The starting design is a nanobody that sits against a largely helical surface of its target, a bacterial transposase InsH N-terminal domain-containing protein, using all three CDR loops and part of its framework. Every structure and binding effect described here is computed, and none is measured.

Target sequence: MRGSKNRQSAMFYAIRTEHFVPADHPLRPIKKMVDAELARLNDRFNAAYSNIGRPSVPPEHLIKATLLQALYSIRSERKLCEDIAADMRLRWFLDMKPDDPVFDHSTFTKNRDRFHEHGLM

Starting nanobody: QVQLQESGGGLVQAGSSLRLACAATGSIDSNSDLGWYRQAPGKQRGMVAIIMSNGDTIYADSVKGRFTISRDNAKNTVYLQMNSLKPEDTATYYCHASSETLRRNVLELYHYWGQGTQVTVSS

The two are predicted to dock like this:
Amino acid sequence: MRGSKNRQSAMFYAIRTEHFVPADHPLRPIKKMVDAELARLNDRFNAAYSNIGRPSVPPEHLIKATLLQALYSIRSERKLCEDIAADMRLRWFLDMKPDDPVFDHSTFTKNRDRFHEHGLM
Amino acid sequence: QVQLQESGGGLVQAGSSLRLACAATGSIDSNSDLGWYRQAPGKQRGMVAIIMSNGDTIYADSVKGRFTISRDNAKNTVYLQMNSLKPEDTATYYCHASSETLRRNVLELYHYWGQGTQVTVSS
């Protein structure tokens, strides 16, 4: 089940990258709220992608990265991907390991457009 | 405004050591995180080592035990001591500084990169 594996992965990522995030950081309550909403929407994501195949950028990453772009007023998807690559606070928010590859900006844009086309955002 | 300049790269044989240095011009306050990243041709830039403002360090698994990051705040310099070098360590090494601020409830990220220094490890 996705839930049990995701919980273990989230704990691992939080231990490594969480050191960069102060206890009073504004992203902490935001992450808690967003993660709760994504868990609630899990069945809807699975249903939407069952007919068209798994996307190259997970819907959780699309939503959270788009939110980061808005919160930090990041000018472009290219800069967003570059910032995620080098910022452990952003990687913590996305539940990414410090050494995970970051999706390409053009792939991000394509996946976001496809996500919009299927009414998920 | 911060500008970063790397030095210490070069061509060495496997098993050798190198010490990279990154000098900053401008104001790097003690609250900034400093790090080293590397990029081989055809690969994404990847984290090598980070030293946080509180002195804590994190290393990529591939360099742990061989590389040591340190900072000298008086000289505005971060170092990477690279021991037991392998051909797989061949890359352009980039110095990086990051900080963020909260102004008027708006989060701002600052990322600064050096120009890079080449490290080539021959077998």

Numbering is sequential along each chain and follows no antibody scheme. The binder's CDR2 gathers around target Phe20, while Asp33 in CDR1 forms a salt bridge with target Arg89. CDR3 spreads across target His25, Tyr72, Asp87 and Arg89, and the framework meets target Ala86 and Pro98. Each new design is built from, and compared with, the best so far, called the template.

Does binding survive Asp56 to Tyr together with Tyr59 to Leu? Yes, and it is predicted to improve. In CDR2, Asp56 only grazes target His19, whereas Tyr56 lies against His19 and Phe20 and hydrogen bonds to His19 and the Arg16 backbone. Binder position 59 has no lasting contact either way, so Tyr56 is the likelier contributor, though neither mutation is tested alone. Both enter the template.

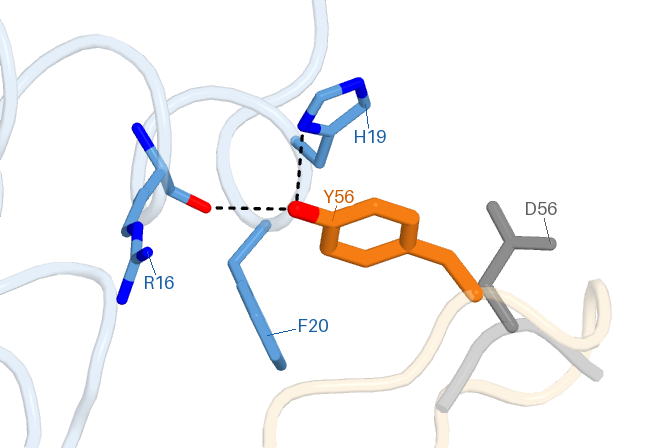
Asp56 to Tyr, with the old side chain gray, the new one orange, and target Arg16, His19 and Phe20 blue. In every panel, a dashed line is a polar contact in that particular model; the discussion ignores those that don't recur across predictions.

Does Leu107 to Val render the binder less effective? Yes, less effective in the prediction. This CDR3 leucine touches target His25, Pro26 and Tyr72. Valine keeps only Tyr72, probably because it is too short to span the patch.

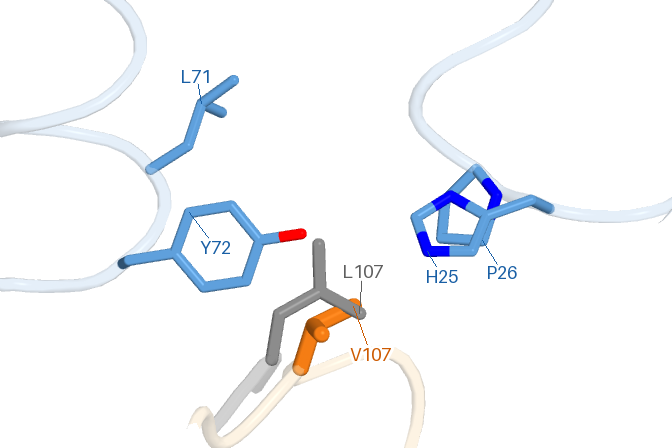
Leu107 to Val, with target His25, Pro26, Leu71 and Tyr72.

If Leu109 is mutated to Gln, would you call the result a stronger or weaker binder? Much weaker, as predicted. In CDR3, Leu109 rests on target Tyr72 and Leu90, and with glutamine no reliable bound arrangement emerges. A polar amide plausibly suits these hydrophobic neighbours poorly.

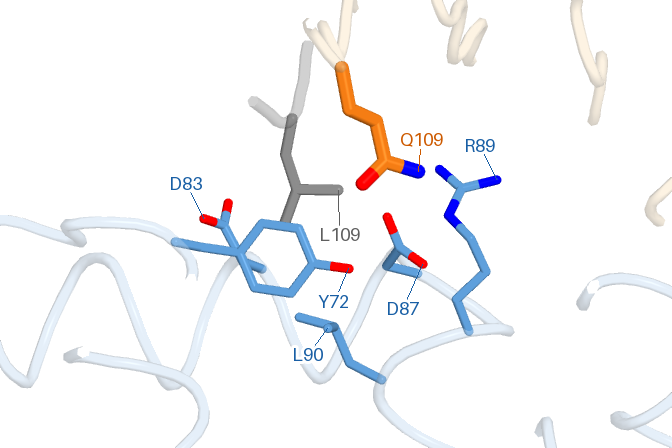
Leu109 to Gln, overlaid on the template's pose near target Tyr72 and Leu90.

Does Leu109 to Ser strengthen binding? No, predicted binding gets far weaker. Again the binder cannot be placed with confidence. Serine is small and glutamine long, so their shared shortcoming seems to be a lack of hydrophobic surface for target Tyr72 and Leu90.

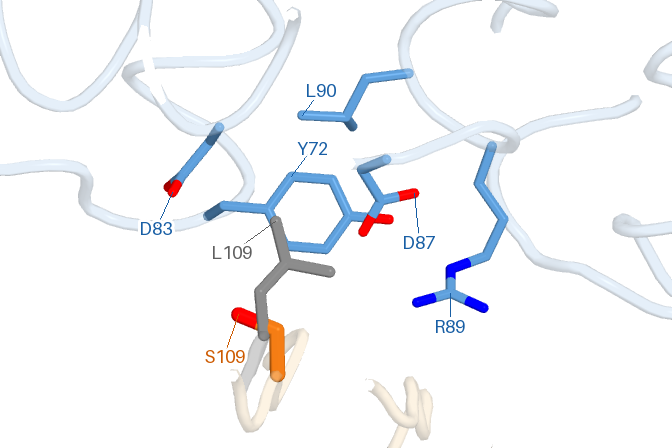
Leu109 to Ser, overlaid on the template's pose near target Tyr72 and Leu90.

Does Met52 to Asn improve binding? Yes, predicted binding improves. The CDR2 methionine leans on target His19 and Phe20. Asparagine keeps the Phe20 contact and hydrogen bonds to the His19 backbone, which may fix the loop more precisely than a flexible methionine can. Asn52 joins the template.

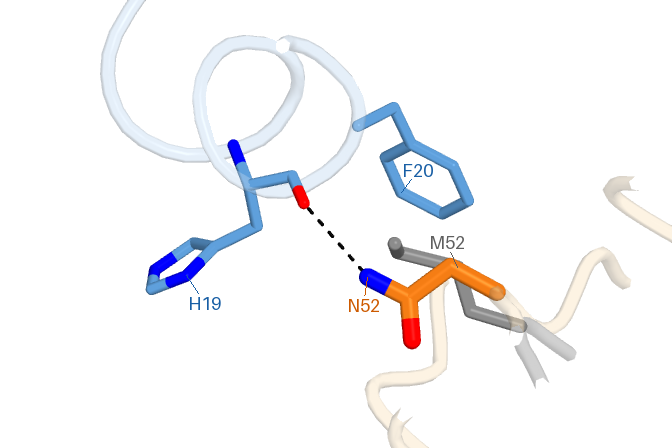
Met52 to Asn, beside target His19 and Phe20.

Does binding survive Tyr56 to Leu intact? No, it is predicted to weaken. In the current template, tyrosine covers target Arg16, His19 and Phe20. Leucine loses Arg16, and binder Asn52 also loses its hydrogen bond to the target backbone. A broad ring may both supply contact and steady its neighbour.

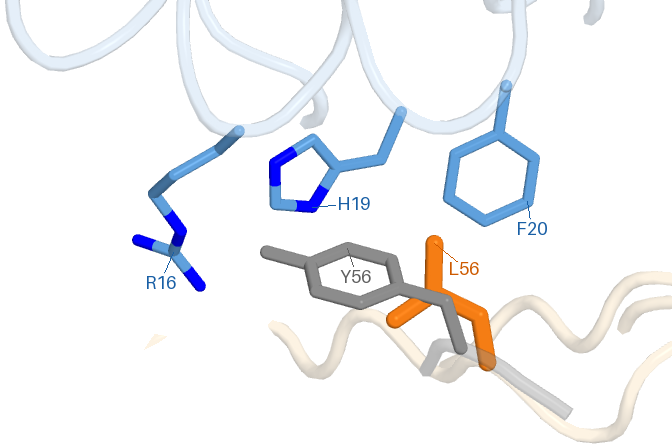
Tyr56 to Leu, with target Arg16, His19 and Phe20.

Does Ser99 to Thr render the binder less effective? No, it is predicted to be about equally effective. Both residues merely brush target Arg89 from CDR3, so the extra methyl group appears to find little use. The template keeps serine.

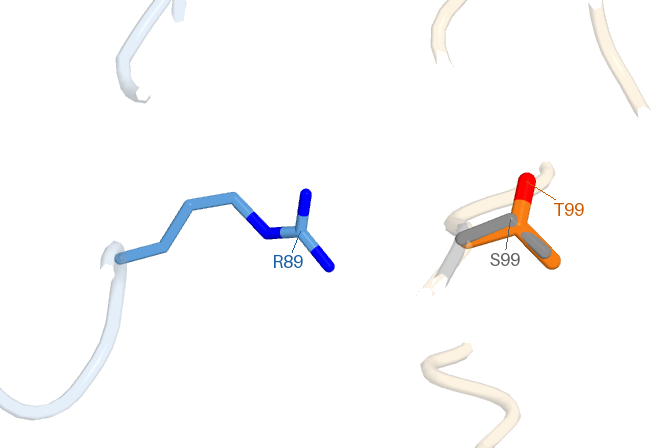
Ser99 to Thr, near target Arg89.

If Ser99 is mutated to Glu, would you expect a stronger or weaker binder? Neither, as computed binding is comparable to before. Despite its charge, glutamate only skims target Arg89, as serine does, and forms no salt bridge. Binder Glu100 gains packing against target Tyr72, and binder Leu109 against target Asp87, without evident benefit. Serine stays.

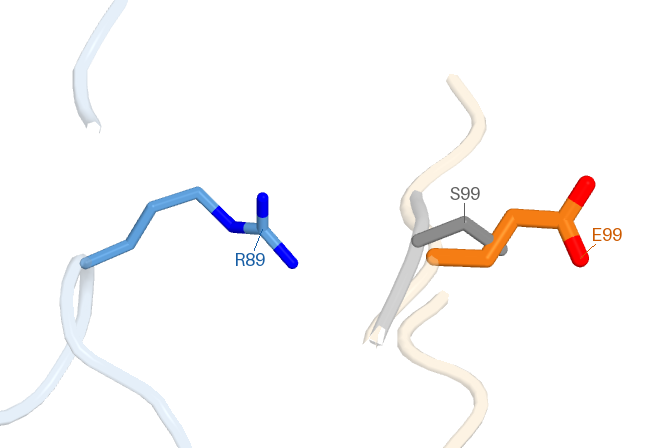
Ser99 to Glu, near target Arg89.

Does Asp33 to Trp, combined with Leu107 to Phe, strengthen binding? No, predicted binding gets far weaker. In the template, Asp33 touches target Phe20 and pairs with Arg89, while binder Leu107 meets target Pro26 and Tyr72. The new design has no trustworthy pose. Lost charge pairing or added bulk could be responsible, and the two mutations cannot be separated.

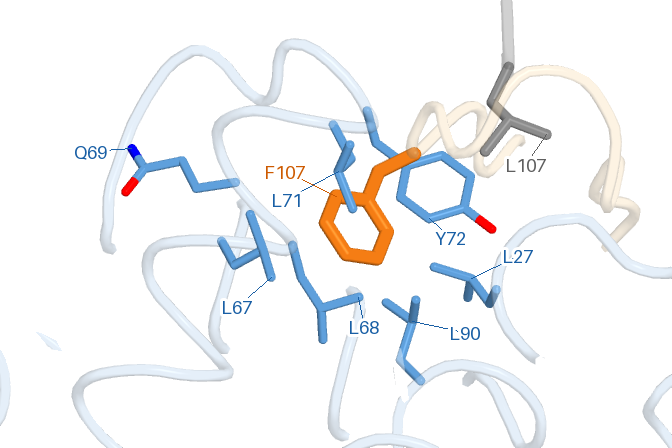
Leu107 to Phe, overlaid on the template's pose near target Leu27, Leu71, Tyr72 and Leu90.

Does Glu100 to Asp improve binding? Yes, according to the prediction. The shorter CDR3 acid retains the hydrogen bonds to target His25 and Tyr72 and the salt bridge to Arg89, and adds packing against Tyr72. The backbone of binder Ser99 also gains a hydrogen bond to target Arg89, suggesting that the loop settles closer. Asp100 is carried forward.

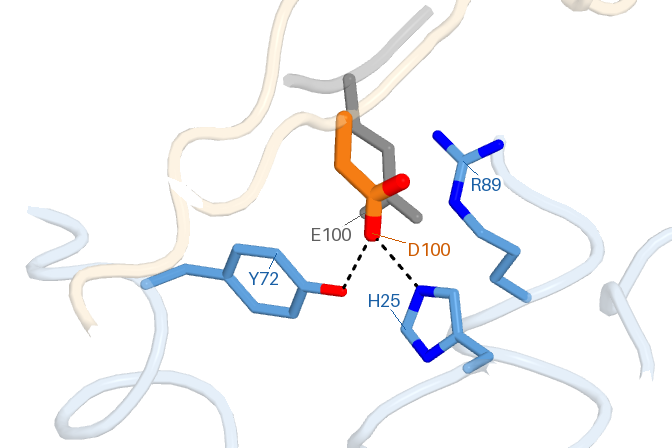
Glu100 to Asp, among target His25, Tyr72 and Arg89.

Does binding survive Tyr56 to Phe intact? Yes, predicted binding is essentially intact. Either ring contacts target Arg16, His19 and Phe20, which suggests that the hydroxyl matters little in this template. Tyrosine is retained.

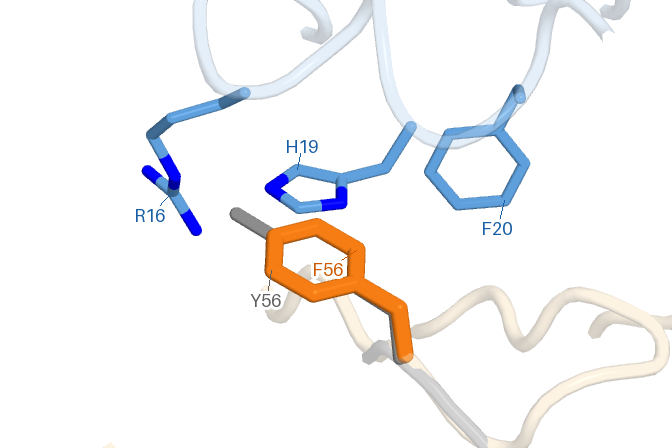
Tyr56 to Phe, with target Arg16, His19 and Phe20.

Does Ile58 to Phe, together with Leu109 to Gln, render the binder less effective? Yes, far less effective in the prediction. Ile58 in CDR2 touches target Arg16, Phe20 and Pro98, and binder Leu109 now lies against target Tyr72 and Asp83. The mutant yields no dependable complex. Gln109 alone does similar damage in an earlier template, so Phe58 cannot be judged.

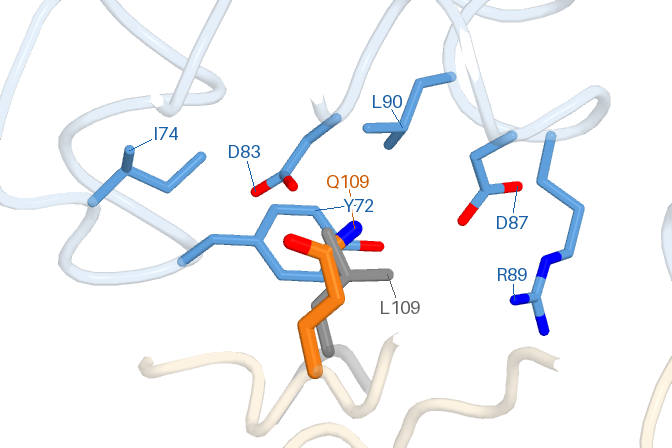
Leu109 to Gln, with target Tyr72, Ile74, Asp83 and Leu90.

If Asp100 is mutated to Asn, would you call the result a stronger or weaker binder? Weaker, by prediction. Asparagine hydrogen bonds to target His25 and Arg89 but gives up the salt bridge and the Tyr72 contacts. A new contact between binder Met47 and target Asp99 does not compensate. Since the two side chains are similar in size, the charge probably matters.

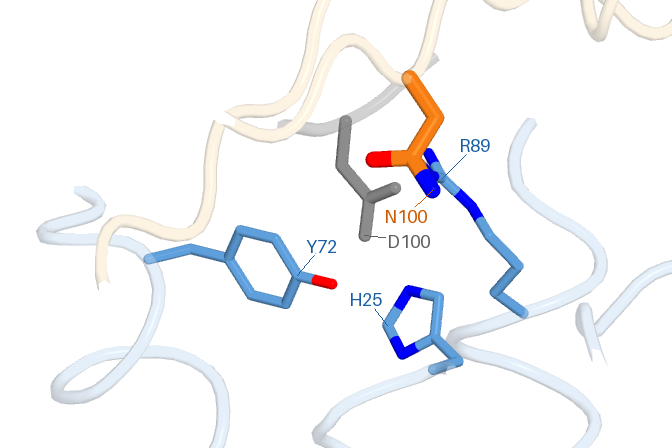
Asp100 to Asn, among target His25, Tyr72 and Arg89.

Does His111 to Arg strengthen binding? No, modelled binding stays about the same. The CDR3 histidine contacts target Asp83, Ala86 and Asp87, hydrogen bonding to the last. Arginine forms salt bridges with both acids but approaches target Lys79, whose positive charge may offset the gain. Histidine remains.

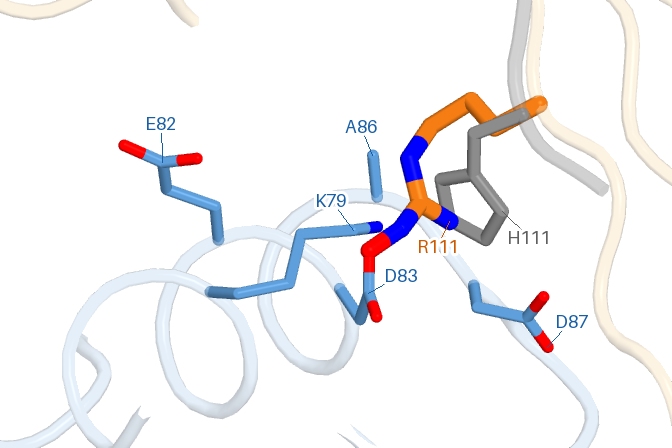
His111 to Arg, with target Lys79, Asp83, Ala86 and Asp87.

Does Tyr56 to Ser, paired with Leu107 to Phe, improve binding? No, it makes predicted binding far worse. Serine abandons target Arg16 and His19 and scarcely reaches Phe20, and binder Ile58 also loses target Arg16. Phe107 extends beyond target Tyr72 to Pro26, Leu27, Ile30 and Leu71, and binder His111 gains a hydrogen bond to target Asp83. The missing ring at 56 may outweigh these additions, or Phe107 may itself fit badly.

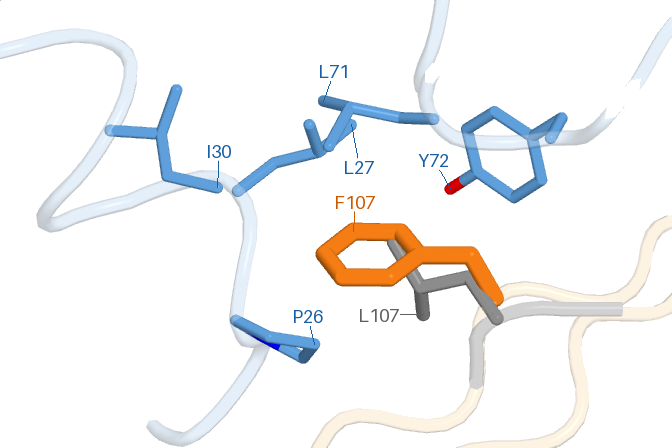
Leu107 to Phe, with target Pro26, Leu27, Ile30, Leu71 and Tyr72.

Does binding survive Val106 to Ile intact? Yes, it is computed to be about unchanged. Neither side chain at this CDR3 position makes persistent contact with the target, which likely explains the tolerance. The template keeps valine.

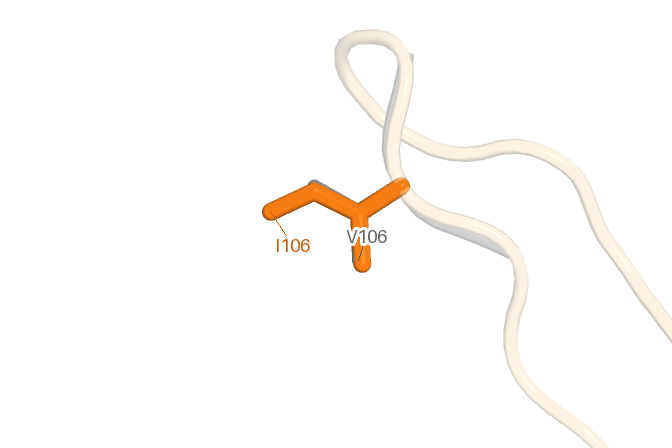
Val106 to Ile, with no target residue near enough to draw.

Does Ile51 to Trp render the binder less effective? Yes, it is predicted to be less effective. Ile51 in CDR2 only grazes target Phe20, tryptophan has no stable contact, and binder His111 gains a hydrogen bond to target Asp83. These contacts do not explain the decline, though the bulky ring might disturb the loop.

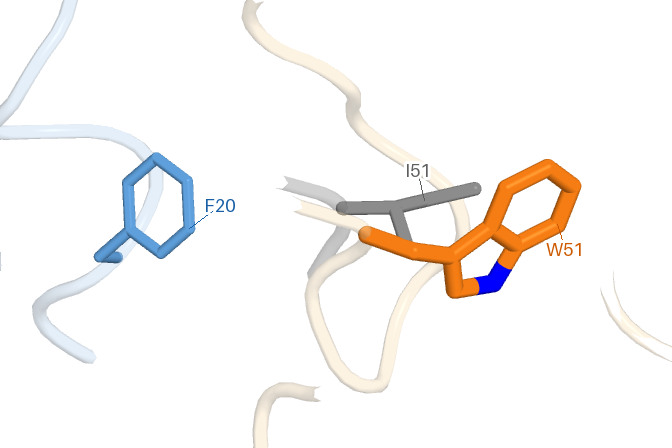
Ile51 to Trp, near target Phe20.

The best design overall carries Met52 to Asn, Asp56 to Tyr, Tyr59 to Leu and Glu100 to Asp. It is predicted to bind far better than the starting design, with moderate confidence in its modelled interface.

Final nanobody: QVQLQESGGGLVQAGSSLRLACAATGSIDSNSDLGWYRQAPGKQRGMVAIINSNGYTILADSVKGRFTISRDNAKNTVYLQMNSLKPEDTATYYCHASSDTLRRNVLELYHYWGQGTQVTVSS

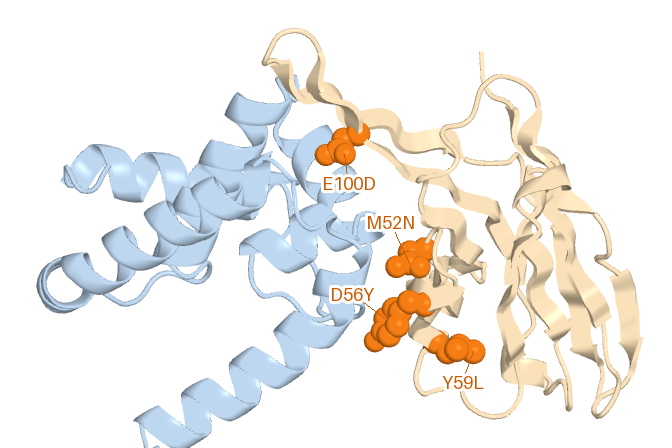
The whole final complex, with the target pale blue, the binder pale orange, and side chains that differ from the start as orange spheres.

The predictions favor a binder that holds two patches of this target. Around target Arg16, His19 and Phe20, they favor an aromatic ring at binder position 56, either Tyr or Phe, and an asparagine at 52 that can hydrogen bond to the target backbone. Around target His25, Tyr72 and Arg89, they favor a short acid at binder position 100, supported by leucines at 107 and 109. Binder Asp33 and Ile58 also sit in the interface, though their separate contributions are untested, and positions 99, 106 and 111 accept the mutations tried without gain.

The predictions argue most strongly against a polar residue at binder position 109. They also disfavor neutralizing 100, shortening 107, removing the ring at 56 and placing tryptophan at 51. Phenylalanine at 107 deserves caution, since it appears only in paired mutations and both pairs fare far worse.